Nanobody design against a Terrabacteria hydrolase

The binder covers a patch of helices and loops on a hydrolase from the Terrabacteria group, where acidic and basic side chains lie among prolines, leucines and alanines. The binder is a nanobody (VHH) of 126 residues. All structures and outcomes here are computational predictions, and none has been tested in the laboratory.

Target sequence, possibly one domain of the enzyme: MDGRLPTGLRAVVFDVGETLVDESRMWAELAREAGTTPFALMGMLGALIERDEDHRHVWQRLGASAPAAMPPVSRDDLYPDALDCLRAARAAGFVVGIAGNQPAATAAGLRSLGFGVDFVASSAEWQVSKPSPVFFERVVRASGVRPHEVLYVGDRLDNDVLPARAAGLRAAFLRRGPWGHIHASRPEASAADVWLNSLDELAEQFADTDEDRTSYR

Starting nanobody: QVQLQESGGGLVQAGGSLTLSCAVSGLNLDLYVIGWFRQAPGKEREFVAAIRGLSGRTYYTDSVKGRFTISRDNAKNTVFLQMNSLKPEDTAVYYCAASTTLGGITDGWEDYVAYWGQGTQVTVSS

Computed backbone of the complex, before any changes:
Amino acid sequence: MDGRLPTGLRAVVFDVGETLVDESRMWAELAREAGTTPFALMGMLGALIERDEDHRHVWQRLGASAPAAMPPVSRDDLYPDALDCLRAARAAGFVVGIAGNQPAATAAGLRSLGFGVDFVASSAEWQVSKPSPVFFERVVRASGVRPHEVLYVGDRLDNDVLPARAAGLRAAFLRRGPWGHIHASRPEASAADVWLNSLDELAEQFADTDEDRTSYR
Amino acid sequence: QVQLQESGGGLVQAGGSLTLSCAVSGLNLDLYVIGWFRQAPGKEREFVAAIRGLSGRTYYTDSVKGRFTISRDNAKNTVFLQMNSLKPEDTAVYYCAASTTLGGITDGWEDYVAYWGQGTQVTVSS
């Protein structure tokens, strides 16, 4: 990665799905519960994402009933680089948060995993979801800093990058998972401040911004 | 402050044409999808057409494909809906809308809309 973090950042806030959490297991369970295969589900999901159609229509498109809820996140679902990136952000002195479109139980589960971040929040607890500007106002308030001092990290242009930038935050676009790979070719990807293929790339940038590199606090 | 200001509505005979305009102020079009919804008397508001401000990628509901064209003029921060071959069933109040996402083309993305215009009446007489 050739990019640099924007100057003046004081907080980094991470999305959950396909940013910190590999949702592969959870989507496979949803497919089986709905009476379809993971392969059929992921194929249809990709088609909806490419068309800019709401991914929740996937069940109707497959002739299936929508499952009641996403399965709980487990520690084994974390992407291999997730914890190291969170630790690197804290070591660099950022306020670190996790906030996304999730049920309250997911936020509670993430808190119990002990990431050592400054806050964990969900759209269910805040009663507002992405891409609402109000969601990003809550992110800024929870961070305790100004909007342009917050980097929001996510995998979707439509729910993460574009609305964060519209609300005055800085945005990192993580090009992984189905949204990240499909959205990577869109002209709107130019709205991001940083483009990533992994959280390891972001973690390297946090090490470069450590103002006291000669001291281990 | 964000403002969406529609114009161009009016009365037209079936088979005729109208151009609606939506003048946008207070937001960066490159970050937004600008679109049109319509609501006929006694009916739910429905999606008509949308355009991404940066890429110009367009979306249309099936009933208007081939008759309506959405376009943008980024220099004027304005989105246009050219409506040709108008039918009486096109009669409605037409609303301009702005969002960062489409949400769902077939279900209408009005739940994802950040800003609405006031609406402009289009009446198509037979």

Numbering runs sequentially along each chain and follows no antibody scheme. In the starting model, Leu31 and Tyr32 of the binder's CDR1 rest on the target helix that carries Arg165 and Ala166. CDR2 reaches the target's Asp52, Pro187 and Glu188, while CDR3 spans Asp52, Arg56, His57, Pro131, Leu162 and Pro163. Each step makes one or more replacements in the incumbent, the best design so far, and is compared with it.

Step 1. Ile34→Met, in the binder's CDR1, gives a large predicted loss. Ile34 has no steady contact with the target, and with methionine the nanobody can no longer be placed reliably. This position usually faces the core of a VHH, so an effect on loop support is conceivable, but the contacts do not explain the result. The starting design remains the incumbent.

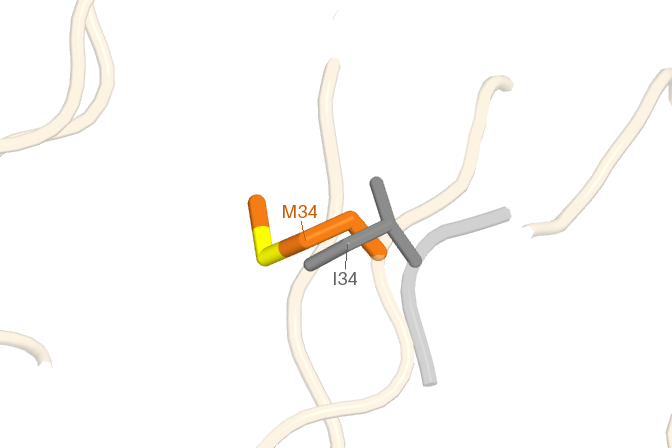
Ile34→Met, with no target residue near enough to draw; in the close-ups the old side chain is gray, the new one orange and target residues blue. Only one of the repeated predictions is pictured each time, with dashes for its possible hydrogen bonds; only those that persist from model to model count as bonds in the text.

Step 2. With Tyr32→Arg, also in CDR1, computed binding goes down sharply. The tyrosine lies against the target's Ala166, whereas the arginine variant yields no dependable model of the complex. A flexible cation is plausibly a poor substitute for a ring on this small nonpolar spot, particularly with the target's Arg165 next door. Tyr32 stays.

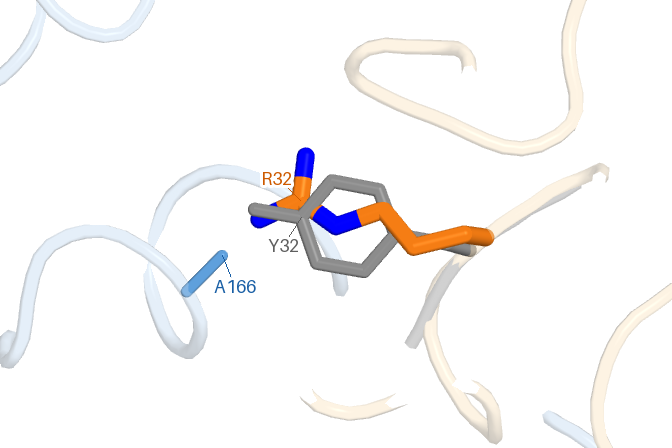
Tyr32→Arg beside the target's Ala166.

Step 3. Asp111→Glu and Tyr112→Trp, made together in CDR3, produce a poorer predicted binder. Asp111 has no steady partner, and the longer glutamate only grazes the target's Arg56. Tyr112 hydrogen-bonds to Arg56 and leans on Pro131; tryptophan gives up that bond and lies against Lys130 and Pro131. The binder's Thr106 also picks up the target's His57. The loss cannot be assigned to either replacement alone, and the pair is dropped.

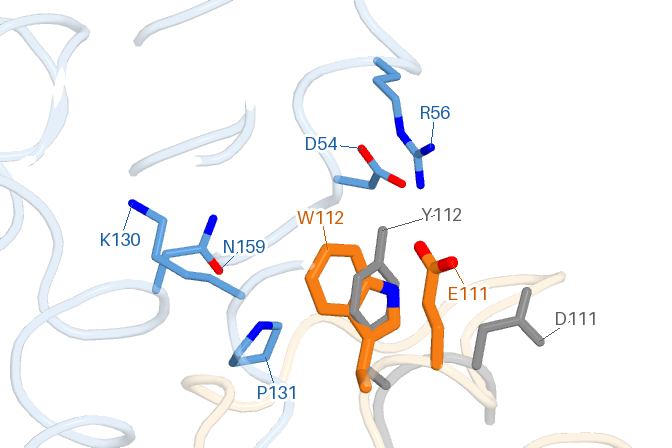
Asp111→Glu and Tyr112→Trp, with the target's Asp54, Arg56, Lys130, Pro131 and Asn159.

Step 4. Arg57→Ser, in CDR2, scores below the incumbent. The arginine forms a salt bridge with the target's Asp52, although it also sits near the like charge of Arg186. The short serine holds on to nothing. The salt bridge therefore seems worth more than any repulsion it brings, and Arg57 is retained.

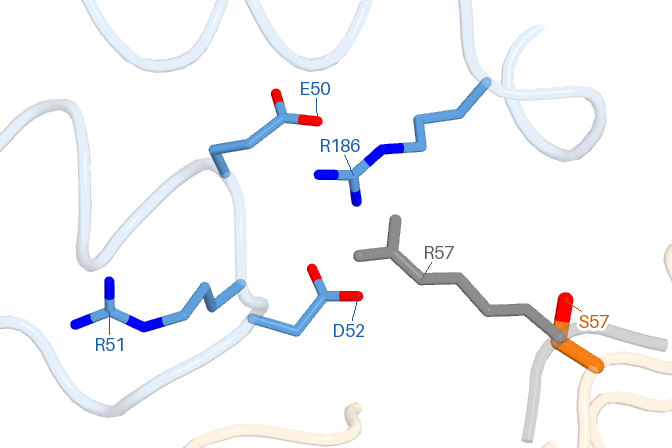
Arg57→Ser, with the target's Glu50, Arg51, Asp52 and Arg186.

Step 5. Ile34→Met in CDR1 and Leu102→Phe in CDR3 together bring a predicted gain. Met34, like the isoleucine, stays clear of the target. Leu102 touches only the target's Asp52, but the phenylalanine ring also reaches Leu157, Asp158, Leu162, His183 and Glu188, apparently filling a partly nonpolar recess with an acidic rim. The backbone of the binder's Gly103 gains a hydrogen bond to Asp158, and its Tyr115 settles on the target's Pro133. Since Met34 alone fared badly in step 1, Phe102 is the likely source of the gain. Both replacements pass into the new incumbent.

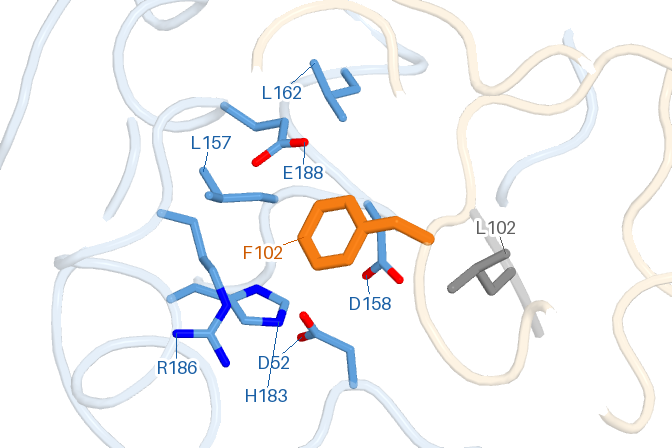
Leu102→Phe among the target's Asp52, Leu157, Asp158, Leu162, His183, Arg186 and Glu188.

Step 6. Phe102→Val is predicted to be severely damaging. Of the ring's partners on the target, valine keeps only Asp52. The surrounding loop loosens too: Gly103 and Gly104 lose their backbone hydrogen bonds to the target's Asp158 and Asp52, and Asp107 leaves His57. New hydrogen bonds from CDR2, Ser55 to Glu188 and Arg57 to the Glu50 backbone, do not compensate. This suggests that the ring both fills the recess and holds its neighbours in position. Phe102 is kept.

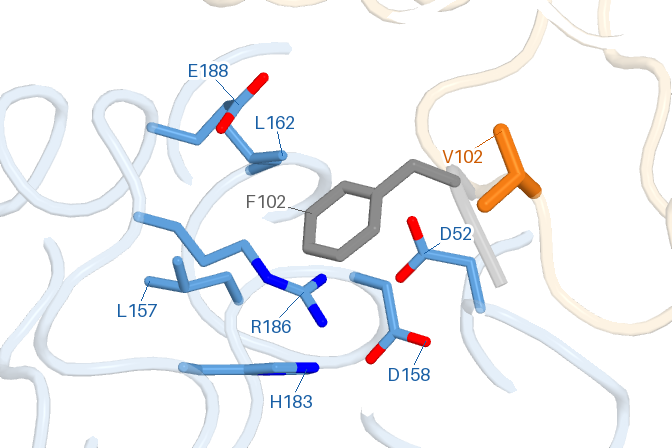
Phe102→Val, with the target's Asp52, Leu157, Asp158, Leu162, His183 and Glu188.

Step 7. Tyr115→Ala, at the end of CDR3, makes a much poorer predicted binder. The tyrosine covers the target's Pro133, a favourable pairing of rings that alanine cannot reproduce. Further off, the binder's Phe102 loses Leu157 and its Tyr112 loses the hydrogen bond to Arg56, while Ser55 and Tyr59 form hydrogen bonds to the target's Glu188 and Asp52. Tyr115 may thus help to set the lie of the whole loop. The incumbent is unchanged.

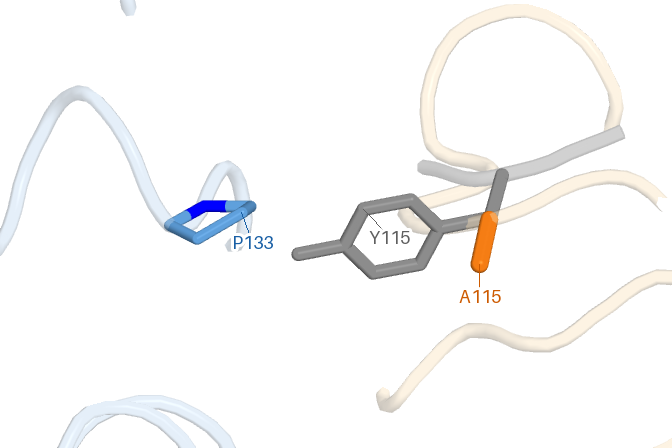
Tyr115→Ala beside the target's Pro133.

Step 8. The CDR2 pair Leu54→Thr and Tyr59→Phe is predicted to be tolerated, with essentially no change. Leu54 rests on the target's Glu188, and threonine meets both Glu188 and Pro187. Tyr59 only brushes Asp52 in this incumbent, and phenylalanine has no steady contact. Neither original side chain appears essential, although opposing effects could cancel. The pair is not carried forward.

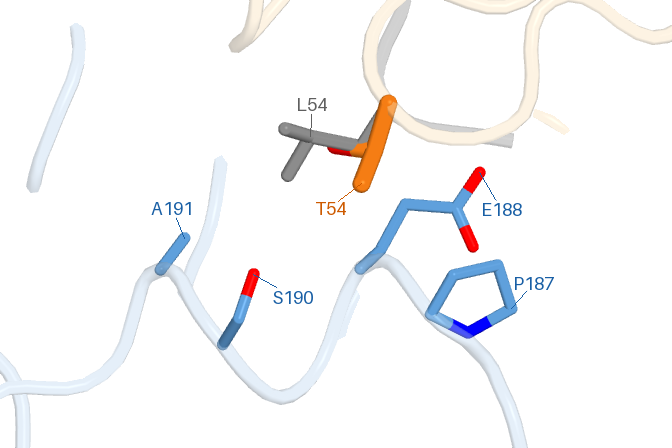
Leu54→Thr, with the target's Pro187, Glu188, Ser190 and Ala191.

Step 9. Thr100→Leu with Phe102→Leu, both in CDR3, scores far below the incumbent. Thr100 sits against the target's Leu162 and Pro163, close to the recess that Phe102 occupies, and the double variant has no trustworthy binding position. Removing the ring is a likely contributor in view of step 6. Leucine at 100 might also crowd the helix, but that is not tested separately. Both replacements are discarded.

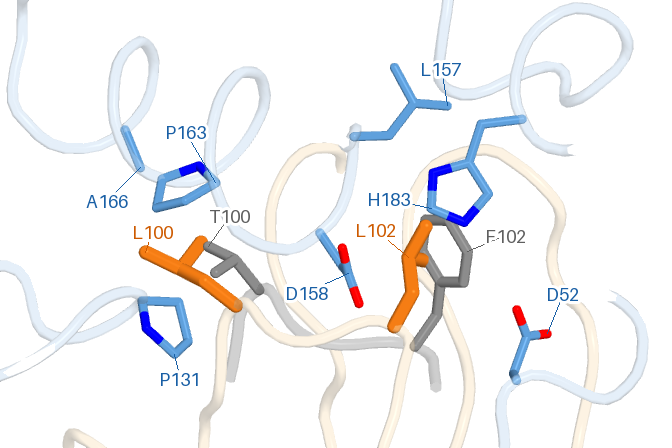
Thr100→Leu and Phe102→Leu, with the target's Asp52, Pro131, Leu157, Asp158, Pro163, Ala166 and His183.

Step 10. Tyr112→Trp, on its own, is predicted to be advantageous. The tyrosine's hydrogen bond to the target's Arg56 gives way to an indole that lies against both Arg56 and Pro131. A broad aromatic face suits arginine and proline alike, which may explain the gain. The same replacement was part of the loss in step 3, but there it came with Glu111 and without Met34 and Phe102, so either difference could matter. Trp112 joins the incumbent.

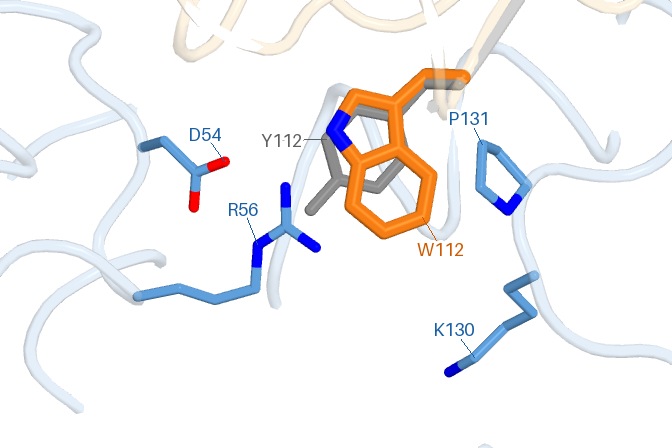
Tyr112→Trp, with the target's Asp54, Arg56, Lys130 and Pro131.

Step 11. Computed binding goes down steeply with Leu31→Tyr in CDR1. Leucine contacts the target's Arg165 and Ala166; tyrosine keeps these, adds Leu162 and Ala191, and hydrogen-bonds to Arg165. The binder's Ser55 and Tyr59 gain hydrogen bonds as well. In CDR3, however, the Phe102 backbone loses its hydrogen bond to the target's Asp158, and Asp111 loses a salt bridge to Arg56 that is present in this incumbent. The larger side chain may shift the nanobody, buying local contacts at the expense of more valuable ones. Leu31 stays.

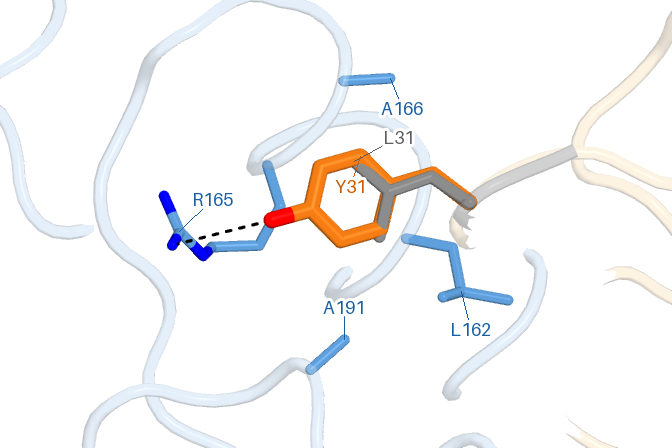
Leu31→Tyr, with the target's Leu162, Arg165, Ala166 and Ala191.

Step 12. Ser55→Asn in CDR2, combined with Trp112→Ala in CDR3, leads to a large predicted loss. Ser55 touches the target's Pro187 and Trp112 covers Arg56 and Pro131, but after the two replacements the nanobody's placement is uncertain. Stripping away the indole is a plausible cause given step 10, though the asparagine may share the blame. Neither is adopted.

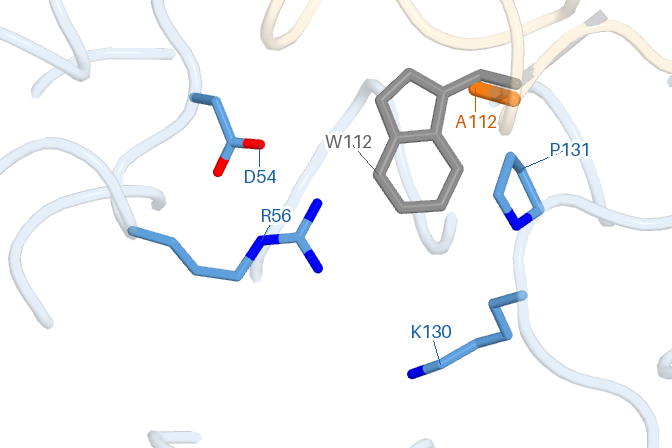
Trp112→Ala, with the target's Asp54, Arg56, Lys130 and Pro131.

Step 13. Gly104→Leu, in CDR3, is a far poorer predicted binder than the incumbent. The glycine makes a main-chain hydrogen bond with the backbone of the target's Asp52. Leucine loses this bond and sets a nonpolar side chain against the acidic Asp54. The salt bridge from the binder's Asp111 to Arg56 also goes, while Ser55 gains a hydrogen bond to Glu188. The close approach of the two backbones probably depends on glycine's small size or flexibility, and Gly104 is kept.

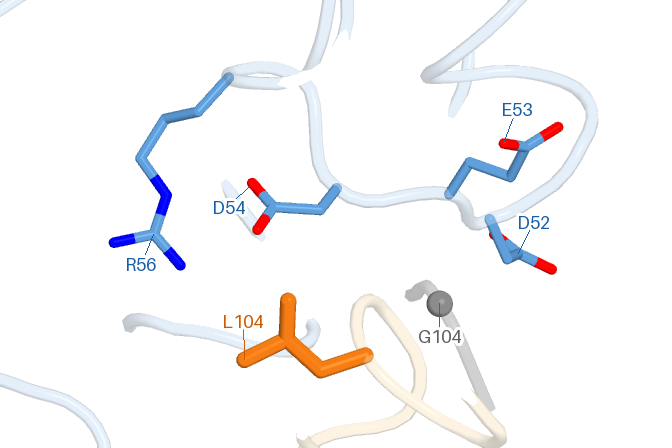
Gly104→Leu, with the target's Asp52, Glu53, Asp54 and Arg56.

Step 14. With Thr101→Arg in CDR3, computed binding goes up. The threonine only skims the target's Pro131 and Asp158. Arginine extends along Asp158, forms a salt bridge with it and hydrogen-bonds to Asn159. These interactions appear to outweigh the like charge of the target's nearby Arg156, much as the salt bridge of the binder's Arg57 does in step 4. This variant becomes the incumbent.

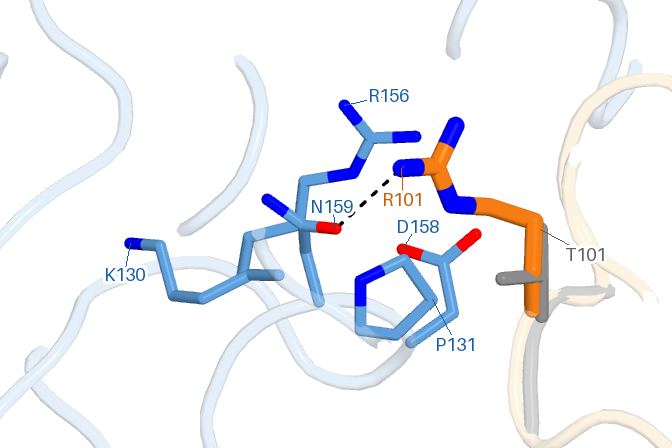
Thr101→Arg, with the target's Lys130, Pro131, Arg156, Asp158 and Asn159.

The best design overall carries Ile34→Met, Thr101→Arg, Leu102→Phe and Tyr112→Trp. It shows a large predicted gain over the start, and its interface is modelled with confidence.

Final nanobody: QVQLQESGGGLVQAGGSLTLSCAVSGLNLDLYVMGWFRQAPGKEREFVAAIRGLSGRTYYTDSVKGRFTISRDNAKNTVFLQMNSLKPEDTAVYYCAASTRFGGITDGWEDWVAYWGQGTQVTVSS

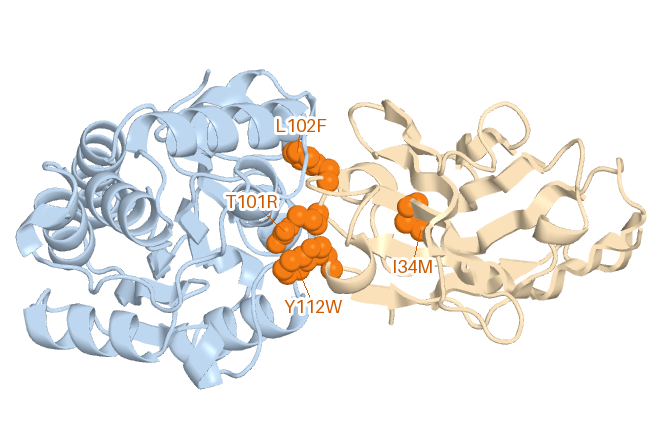
The whole final complex, with the target pale blue, the binder pale orange and the side chains that differ from the start as orange spheres.

Against this target, the predictions favor an interface carried mainly by aromatic side chains in CDR3: phenylalanine at 102 in the recess by the target's Leu157, Leu162 and His183, tryptophan at 112 against Arg56 and Pro131, and tyrosine at 115 on Pro133. They favor arginine where it can reach a target aspartate, at 101 for Asp158 and at 57 for Asp52, even with a target arginine close by. They also favor keeping Gly104 for its backbone bond to Asp52, and Leu31 and Tyr32 on the helix around Ala166. Binder positions 54 and 59 look more permissive, and Met34 has no demonstrated benefit of its own.

The changes to avoid, on these predictions, are smaller side chains at the aromatic positions, added bulk at 31 or 104, and arginine at 32. Extra hydrogen bonds from CDR2 turn up repeatedly in poorer predicted binders and do not seem to make up for disturbing the hold of CDR3 on the target's Asp52, Arg56 and Asp158.